Engineer: The target is an acylphosphatase-like domain-containing protein from an unclassified Bacteroidota organism. The site mixes helix side chains, both charged and greasy, with strands that offer backbone hydrogen bonds. How does a nanobody satisfy the polar groups while covering the hydrophobic ones?

Target sequence: MQRNTQHKPITKNQAKIVLTGNFNINSSIPFEVYRQAVKYDVTGHIKFQEHGKSEIVVEAENKTVEAFVHWLIIFVKKLGIHMNLNWSDSILNYNEFRIIHLKHEQLNA

Starting nanobody: QVQLQESGGGLVQAGGSLRLSCAASGSISSNYNLTWYRQAPGKQREWVATMRSNGRANYASSVEGRFTLSRDNAKNTVYLQMNSLKPEDTAVYYCNLIQDSDLYWGQGTQVTVSS

In silico complex, binder last:
Amino acid sequence: MQRNTQHKPITKNQAKIVLTGNFNINSSIPFEVYRQAVKYDVTGHIKFQEHGKSEIVVEAENKTVEAFVHWLIIFVKKLGIHMNLNWSDSILNYNEFRIIHLKHEQLNA
Amino acid sequence: QVQLQESGGGLVQAGGSLRLSCAASGSISSNYNLTWYRQAPGKQREWVATMRSNGRANYASSVEGRFTLSRDNAKNTVYLQMNSLKPEDTAVYYCNLIQDSDLYWGQGTQVTVSS
């Protein structure tokens, strides 16, 4: 077990974002979100879900998260994608931004 | 929709103090951040401080220790107490609120710090 000193910068923030829209699988949307997340130096992930939803979690210094979200709002408005945003203080200290695909669980119902 | 109104700017000598207010009205969610930015002539808008939804405040290093945020939840108003003002703090101060897919900006309030 790595015994790292717990250094949760008080200045970090987390945004939990849901995008709703008609996403084409070969669209640039997930890749562009990833590319910009790397460019802004935010960590977290984008998860694809069914019914045209994607979940984004971004985590960084508050200034950086806000800059990324400002960009994201402009990006999604150009594309007609709806966005919900909730700020969260559940800091997880991600070390990168990842694209995650969720397995469909319809069979359990 | 959301409307933001800044107030409290003015002219002050270096070392002085001002208190800015950002009053938010309209259809505001309970989960929002309210952020102060500032823009000096010919410069890019710069992040100053954020009052987070959980009540915590974060500050730019250039203002930490001199500026203090507070909130009056009943009035949906965030205050920026600015102490030990320096000429470099001279700018138009804007408040910003992000709600879902929308960015809301106030009209700005001028702060001028003379030496």
């Amino acid at each position: 077990m790595q015994r790292n000193t717990q250094h949760k910068p008080i200045t970090k923030n987390q945004a939990k974002i849901v995008l709703t829209g008609n996403f084409n699988i070969n669209s640039s949307i997930p890749f562009e979100v990833y590319r910009q997340a790397v460019k802004y130096d935010v960590t977290g992930h984008i998860k694809f879900q069914e019914h045209g939803k994607s979940e984004i979690v971004v985590e960084a210094e508050n200034k950086t998260v806000e800059a990324f979200v400002h960009w994201l709002i402009i990006f999604v408005k150009k594309l007609g994608i709806h966005m919900n945003l909730n700020w969260s203080d559940s800091i997880l200290n991600y070390n990168e931004f990842r694209i995650i695909h969720l397995k469909h669980e319809q069979l359990n119902a | 929709q959301v409307q933001l109104q800044e107030s409290g700017g003015g002219l002050v000598q270096a070392g002085g103090s001002l208190r800015l207010s950002c009053a938010a009205s309209g259809s505001i969610s309970s989960n929002y951040n309210l952020t102060w930015y500032r823009q000096a002539p010919g410069k890019q808008r710069e992040w100053v401080a954020t009052m987070r939804s959980n009540g915590r405040a974060n500050y730019a290093s250039s203002v930490e220790g001199r500026f203090t945020l507070s909130r009056d939840n009943a009035k949906n108003t965030v205050y920026l107490q600015m102490n030990s003002l320096k000429p470099e703090d001279t700018a138009v101060y804007y408040c910003n609120l992000i709600q879902d897919s929308d960015l809301y900006w106030g009209q700005g309030t001028q702060v001028t710090v003379s030496s």

Analyst: The structures here are computed, as is every verdict on whether binding rises, falls or holds. Numbering is sequential along each chain, with no antibody scheme. At the start, binder N33, T35 and Y37 hydrogen-bond to target E66 on a helix. CDR2 meets target N13, N62 and D89, while CDR3 reaches from the helix at H70 to the strand at M83 to L85. Each step is compared with the template, the best design so far.

Engineer: Does N58F, in CDR2, strengthen the binder's predicted hold on the target?

Analyst: No, predicted binding gets much weaker. N58 hydrogen-bonds to the backbone of target I10 and rests against N62. Phenylalanine cannot make that bond, and the binder adopts a different pose, with the ring against target N62 and E66. This template seems not to accommodate the ring in its original pose, and we keep N58.

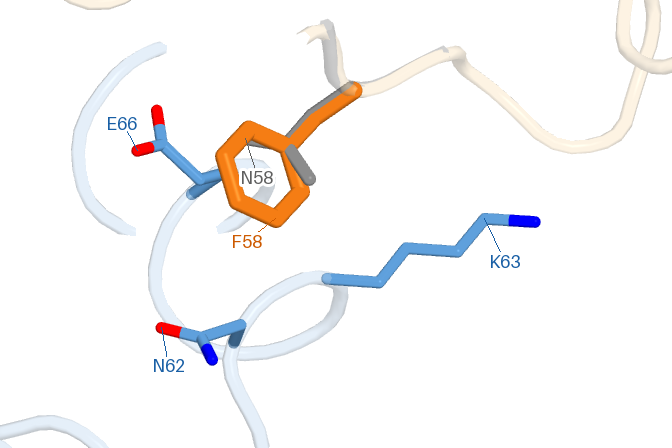
N58F near target N62, K63 and E66, with the old binder laid onto the new pose, the old side chain gray, the new one orange and target residues blue. In every panel, a dashed line is a polar contact in that particular model; the text counts only contacts that most of the models share.

Engineer: Does Y32D, in CDR1, sacrifice predicted binding strength?

Analyst: No, predicted strength is about preserved. Y32 only grazes target W87, and the aspartate finds no lasting partner, so the ring probably contributes little. Elsewhere, binder I98 gains contact with target I73, while N31 and S101 each lose a hydrogen bond to the target's backbone. The template stays.

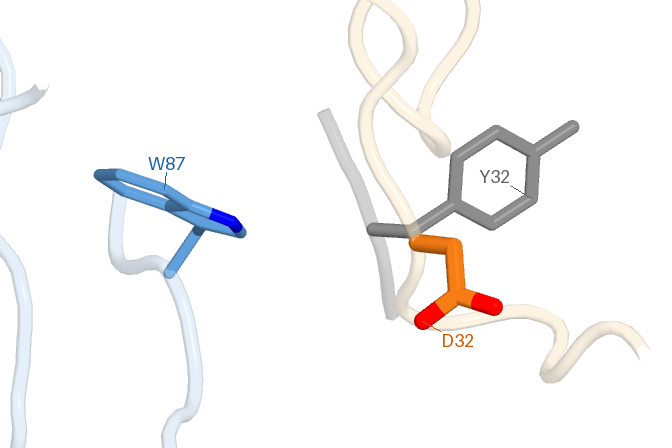
Y32D beside target W87.

Engineer: Is N31M/T35R, both in CDR1, predicted to strengthen or weaken binding?

Analyst: Predicted to weaken it greatly. N31 lies against target N86 and hydrogen-bonds to the backbone of W87, whereas methionine holds on to nothing. R35 replaces threonine's hydrogen bond to target E66 with a salt bridge, but the pose shifts and binder Y37 loses both E66 and H70. Arginine may be too long here, though either swap could be responsible.

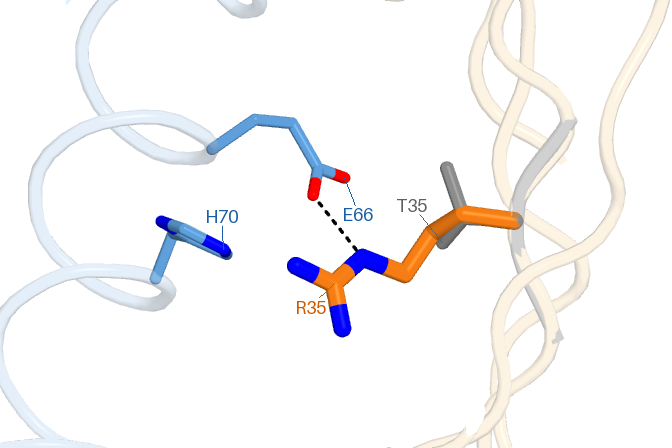
T35R with target E66 and H70, the old binder laid onto the new pose.

Engineer: Quick sanity check on I98Q, in CDR3: gain, loss, or wash?

Analyst: A large predicted loss. I98 sits against target V69, H70 and L85, bridging helix and strand. Glutamine trades that packing for a hydrogen bond to target W87. The pose shifts, and binder N31, Y37 and T50 each lose a hydrogen bond. I infer that this largely greasy patch suits a hydrocarbon better than an amide.

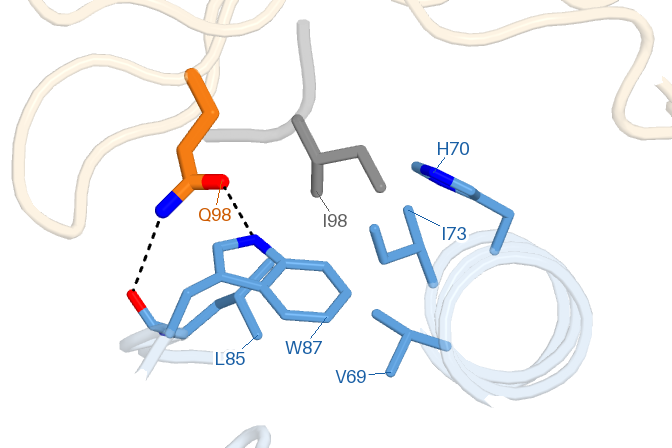
I98Q among target V69, H70, I73, L85 and W87.

Engineer: Is T35N/N58I expected to be a poorer binder than the template?

Analyst: Yes, far poorer in the prediction. N35 still hydrogen-bonds to target E66 but lacks threonine's packing. I58 gives up the bond to target I10 and leans on T11 and N62. Binder Y37 again loses E66 and H70, and N96 loses its bond to H70. A disturbed grip on the helix is a plausible cause, but the two swaps can't be separated.

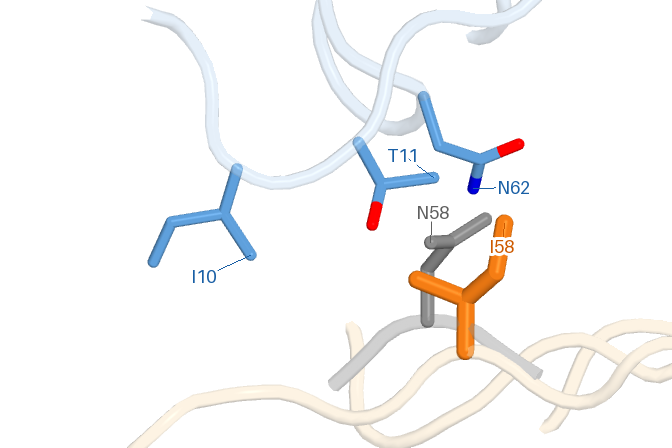
N58I near target I10, T11 and N62.

Engineer: What happens to predicted binding if we go with R52F, in CDR2?

Analyst: It gets weaker. R52 hydrogen-bonds to target N13 and the backbone of K12. Phenylalanine lies against N13 and N62 but can replace neither bond, which suggests that this polar corner needs a donor as well as bulk. We are still on the starting design.

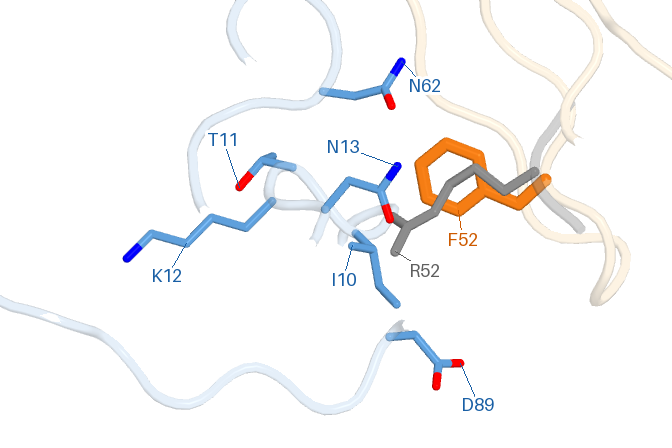
R52F near target K12, N13, N62 and D89.

Engineer: Does N33A/D100G, in CDR1 and CDR3, strengthen the modelled hold?

Analyst: Yes, it is predicted to strengthen binding, and it becomes the template. A33 gives up asparagine's hydrogen bond to target E66 but still touches W87. G100 drops aspartate's contacts with target N84 and pairs with L85 backbone to backbone. Binder R52 and I98 now reach W87, and S101 trades its hydrogen bonds to target K77 and M83 for packing on M83. Smaller side chains may let the loops settle closer, though neither swap can take the credit alone.

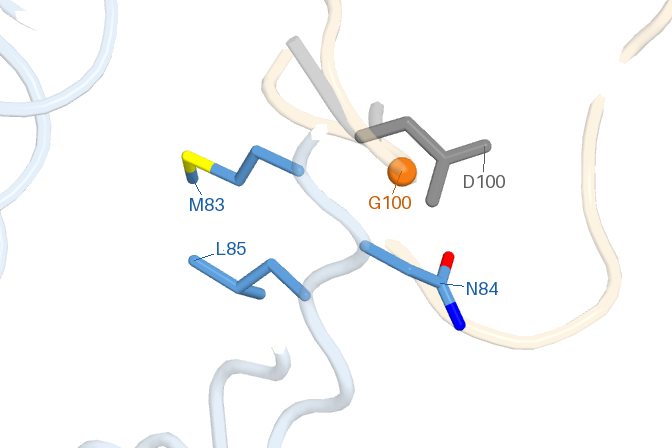
D100G alongside target M83, N84 and L85.

Engineer: Does R52K/L103V, in CDR2 and CDR3, sacrifice predicted strength?

Analyst: Yes, a great deal in the prediction, and the variant's placement is too uncertain to read contacts from. In the template, R52 hydrogen-bonds to target N13, rests on W87 and forms a salt bridge with D89, while L103 covers H70 and I73. Lysine lacks arginine's flat, multi-donor tip, and valine has less reach than leucine. Either change could matter.

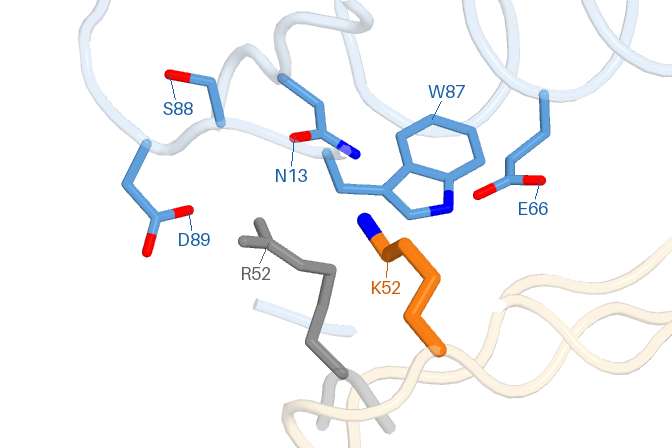
R52K with target N13, E66, W87, S88 and D89.

Engineer: Is R56K, in CDR2, predicted to strengthen or weaken binding?

Analyst: Neither; predicted binding stays about the same. R56 only brushes target N13 and D89, and lysine keeps the charge without making a stable contact. There seems to be little to lose here, and the template keeps arginine.

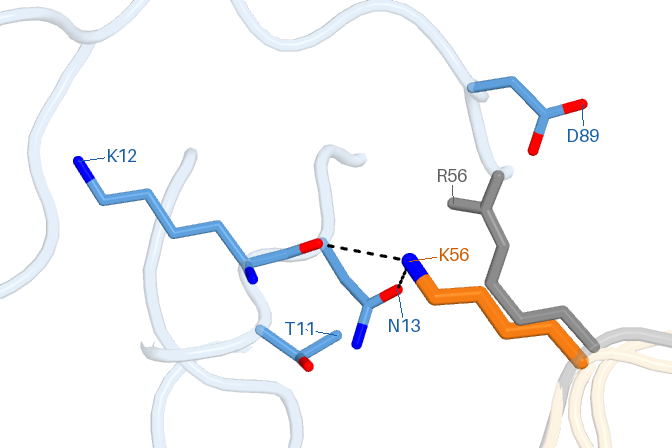
R56K near target T11, K12, N13 and D89.

Engineer: And S101V, in CDR3: gain, loss, or wash?

Analyst: A large predicted loss. S101 rests on target M83. Valine keeps that contact and adds packing and a backbone hydrogen bond with target K77. But binder G100 loses its pairing with L85, and N31 and I98 come off W87. The branched side chain may pull the loop out of position, costing more than it gains locally.

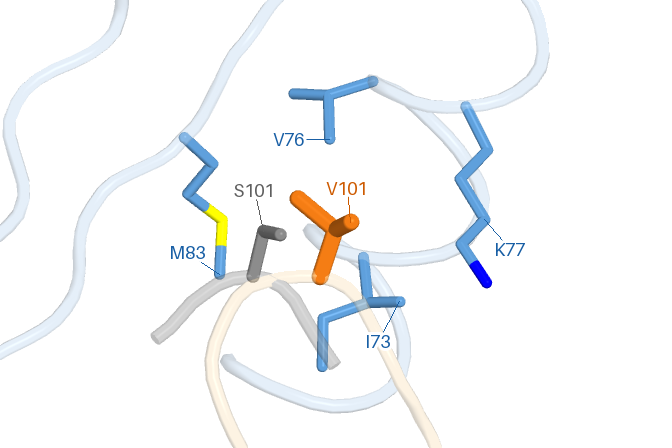
S101V among target I73, V76, K77 and M83.

Engineer: Is R56Q expected to bind more poorly than the template?

Analyst: No, it is predicted to be about equivalent. Glutamine loses arginine's faint contact with target N13 and D89, along with the positive charge. That charge appears dispensable in this template, which stays as it is.

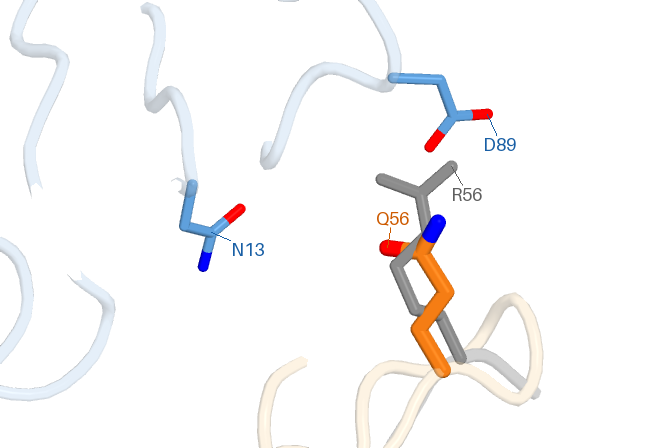
R56Q near target N13 and D89.

Engineer: What happens in the model if we go with Y32T/R56G?

Analyst: Predicted binding gets weaker. T32 skims target W87 much as tyrosine does, and G56 loses only marginal contact with N13 and D89, so the local contacts don't explain it. The pairing of binder G100 with target L85 does disappear. Altered loop shape or flexibility is possible, but I can't assign it to either swap.

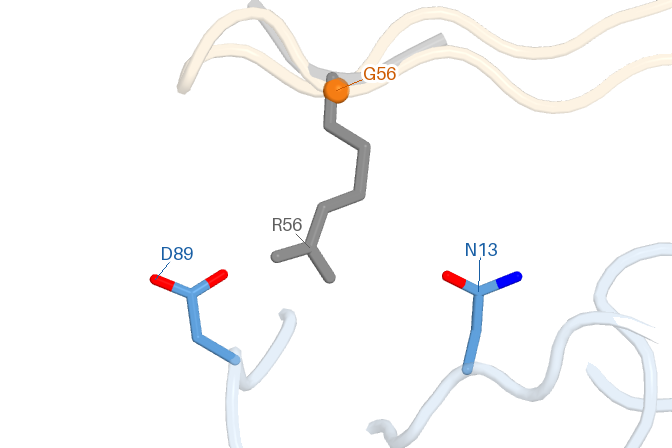
R56G near target N13 and D89.

Engineer: Does N58F strengthen the predicted hold on the N33A/D100G template?

Analyst: Yes, it strengthens predicted binding, and we carry it forward. In this template, N58 touches target T11 and N62 and has no hydrogen bond to I10 left to lose. Phenylalanine keeps both contacts and extends to N13. The same swap fares badly in the starting design, so its value apparently depends on how the rest of the binder sits.

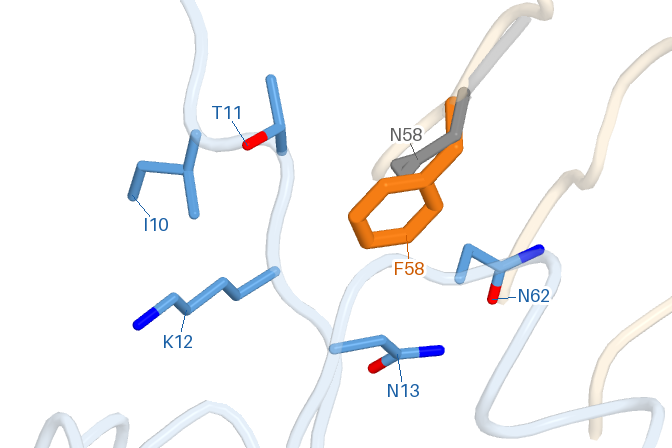
N58F among target I10, T11, K12, N13 and N62.

Engineer: Does R56K/I98L sacrifice predicted strength?

Analyst: Yes, heavily in the prediction, and no reliable pose emerges. In the current template, R56 forms a salt bridge with target D89, and I98 fits against V69, H70 and W87. Leucine is just as greasy as isoleucine but branches farther out, so shape may matter. The pair alone can't establish that.

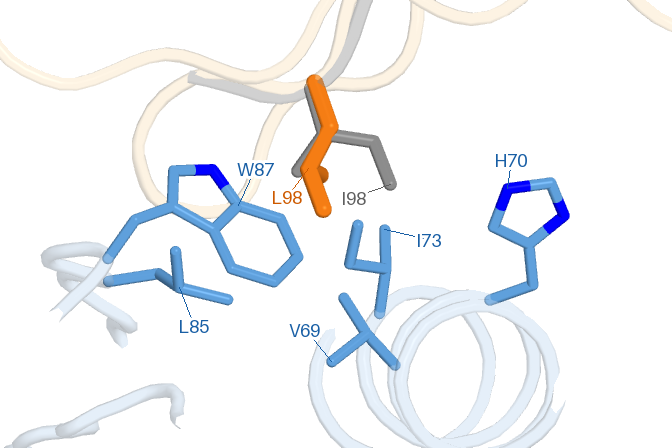
I98L with target V69, H70, I73, L85 and W87, the variant laid onto the earlier design's pose.

Engineer: Is N31A/S101D predicted to strengthen or weaken binding?

Analyst: Predicted to weaken it greatly. Alanine gives up N31's packing on target N86 and W87 and its bond to the W87 backbone. D101 trades packing on target M83 for hydrogen bonds to H82 and the M83 backbone. Binder Y32 picks up contacts along the strand, but A33 leaves W87, T50 loses packing on N62 and N54 loses its bond to D89. The new contacts apparently don't compensate, whichever swap drives the change.

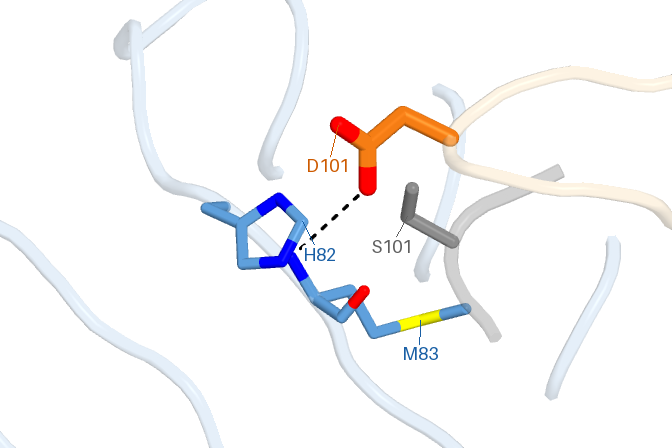
S101D beside target H82 and M83.

Engineer: Quick check on R56K alone, with F58 in place: gain, loss, or wash?

Analyst: A predicted wash. Lysine forms a salt bridge with target D89 just as arginine does, and the template is unchanged. That points to I98L as the likely problem in R56K/I98L.

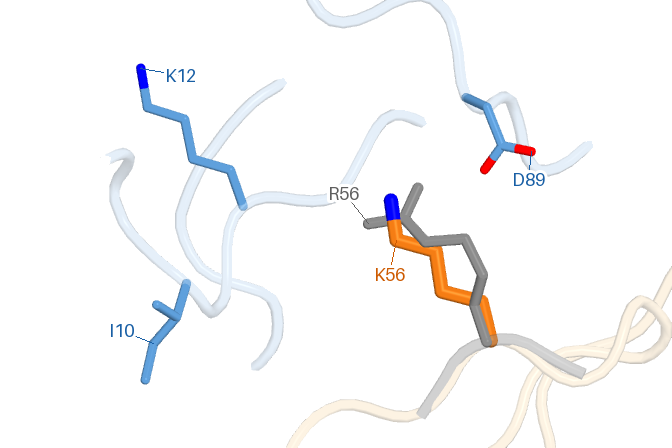
R56K near target I10, K12 and D89.

Engineer: Is N31S expected to be a poorer binder than the template?

Analyst: Yes, poorer in the prediction. Serine only grazes target L85 and N86, losing asparagine's packing and its hydrogen bond to the W87 backbone. Binder G100 also loses its pairing with L85. Serine is polar but probably too short to do asparagine's job, so N31 stays.

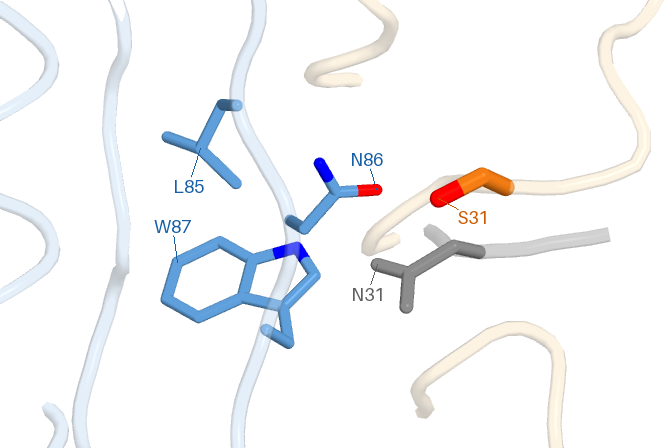
N31S beside target L85, N86 and W87.

Engineer: Which design comes out best overall?

Analyst: The one carrying N33A/N58F/D100G. It is predicted to bind far better than the start, and its modelled interface is confident.

Its sequence: QVQLQESGGGLVQAGGSLRLSCAASGSISSNYALTWYRQAPGKQREWVATMRSNGRAFYASSVEGRFTLSRDNAKNTVYLQMNSLKPEDTAVYYCNLIQGSDLYWGQGTQVTVSS

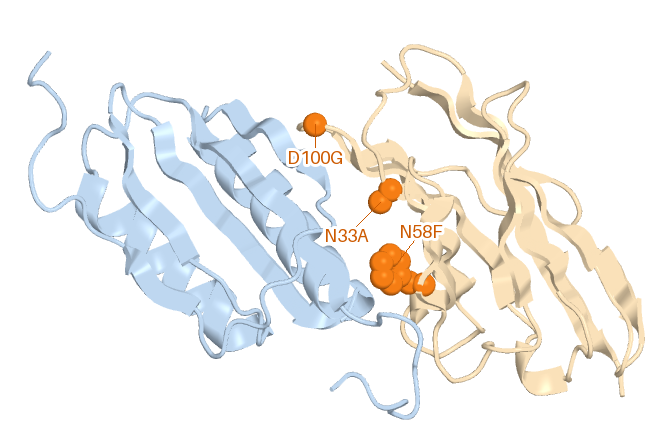
The whole final complex, with the target pale blue, the binder pale orange and the side chains that differ from the start as orange spheres.

Engineer: So what does this target want from a binder?

Analyst: On the helix, the predictions favor hydrogen bonds to target E66 from binder T35, Y37 and T50, and to target H70 from N96. Binder Y37, L103 and W105 cover H70, and I98 supplies a branched hydrocarbon against target V69, H70 and W87.

Along the strand, they favor asparagine at binder position 31 to reach the target's W87 backbone, the small A33 and G100 taken together, and serine at 101. G100's backbone pairing with target L85 is missing in several variants predicted to be weaker.

In CDR2, they favor arginine at 52, spanning target N13, W87 and D89, and phenylalanine at 58 once A33 and G100 are present. Positions 32 and 56 tolerate the single swaps tried, though not Y32T/R56G.

They argue against glutamine and probably leucine at 98, valine at 101, phenylalanine at 52 and serine at 31. Both variants that replace T35 also fare badly, each alongside another swap. Above all, the predictions favor preserving the existing fit over adding a local salt bridge or hydrogen bond that displaces its neighbors.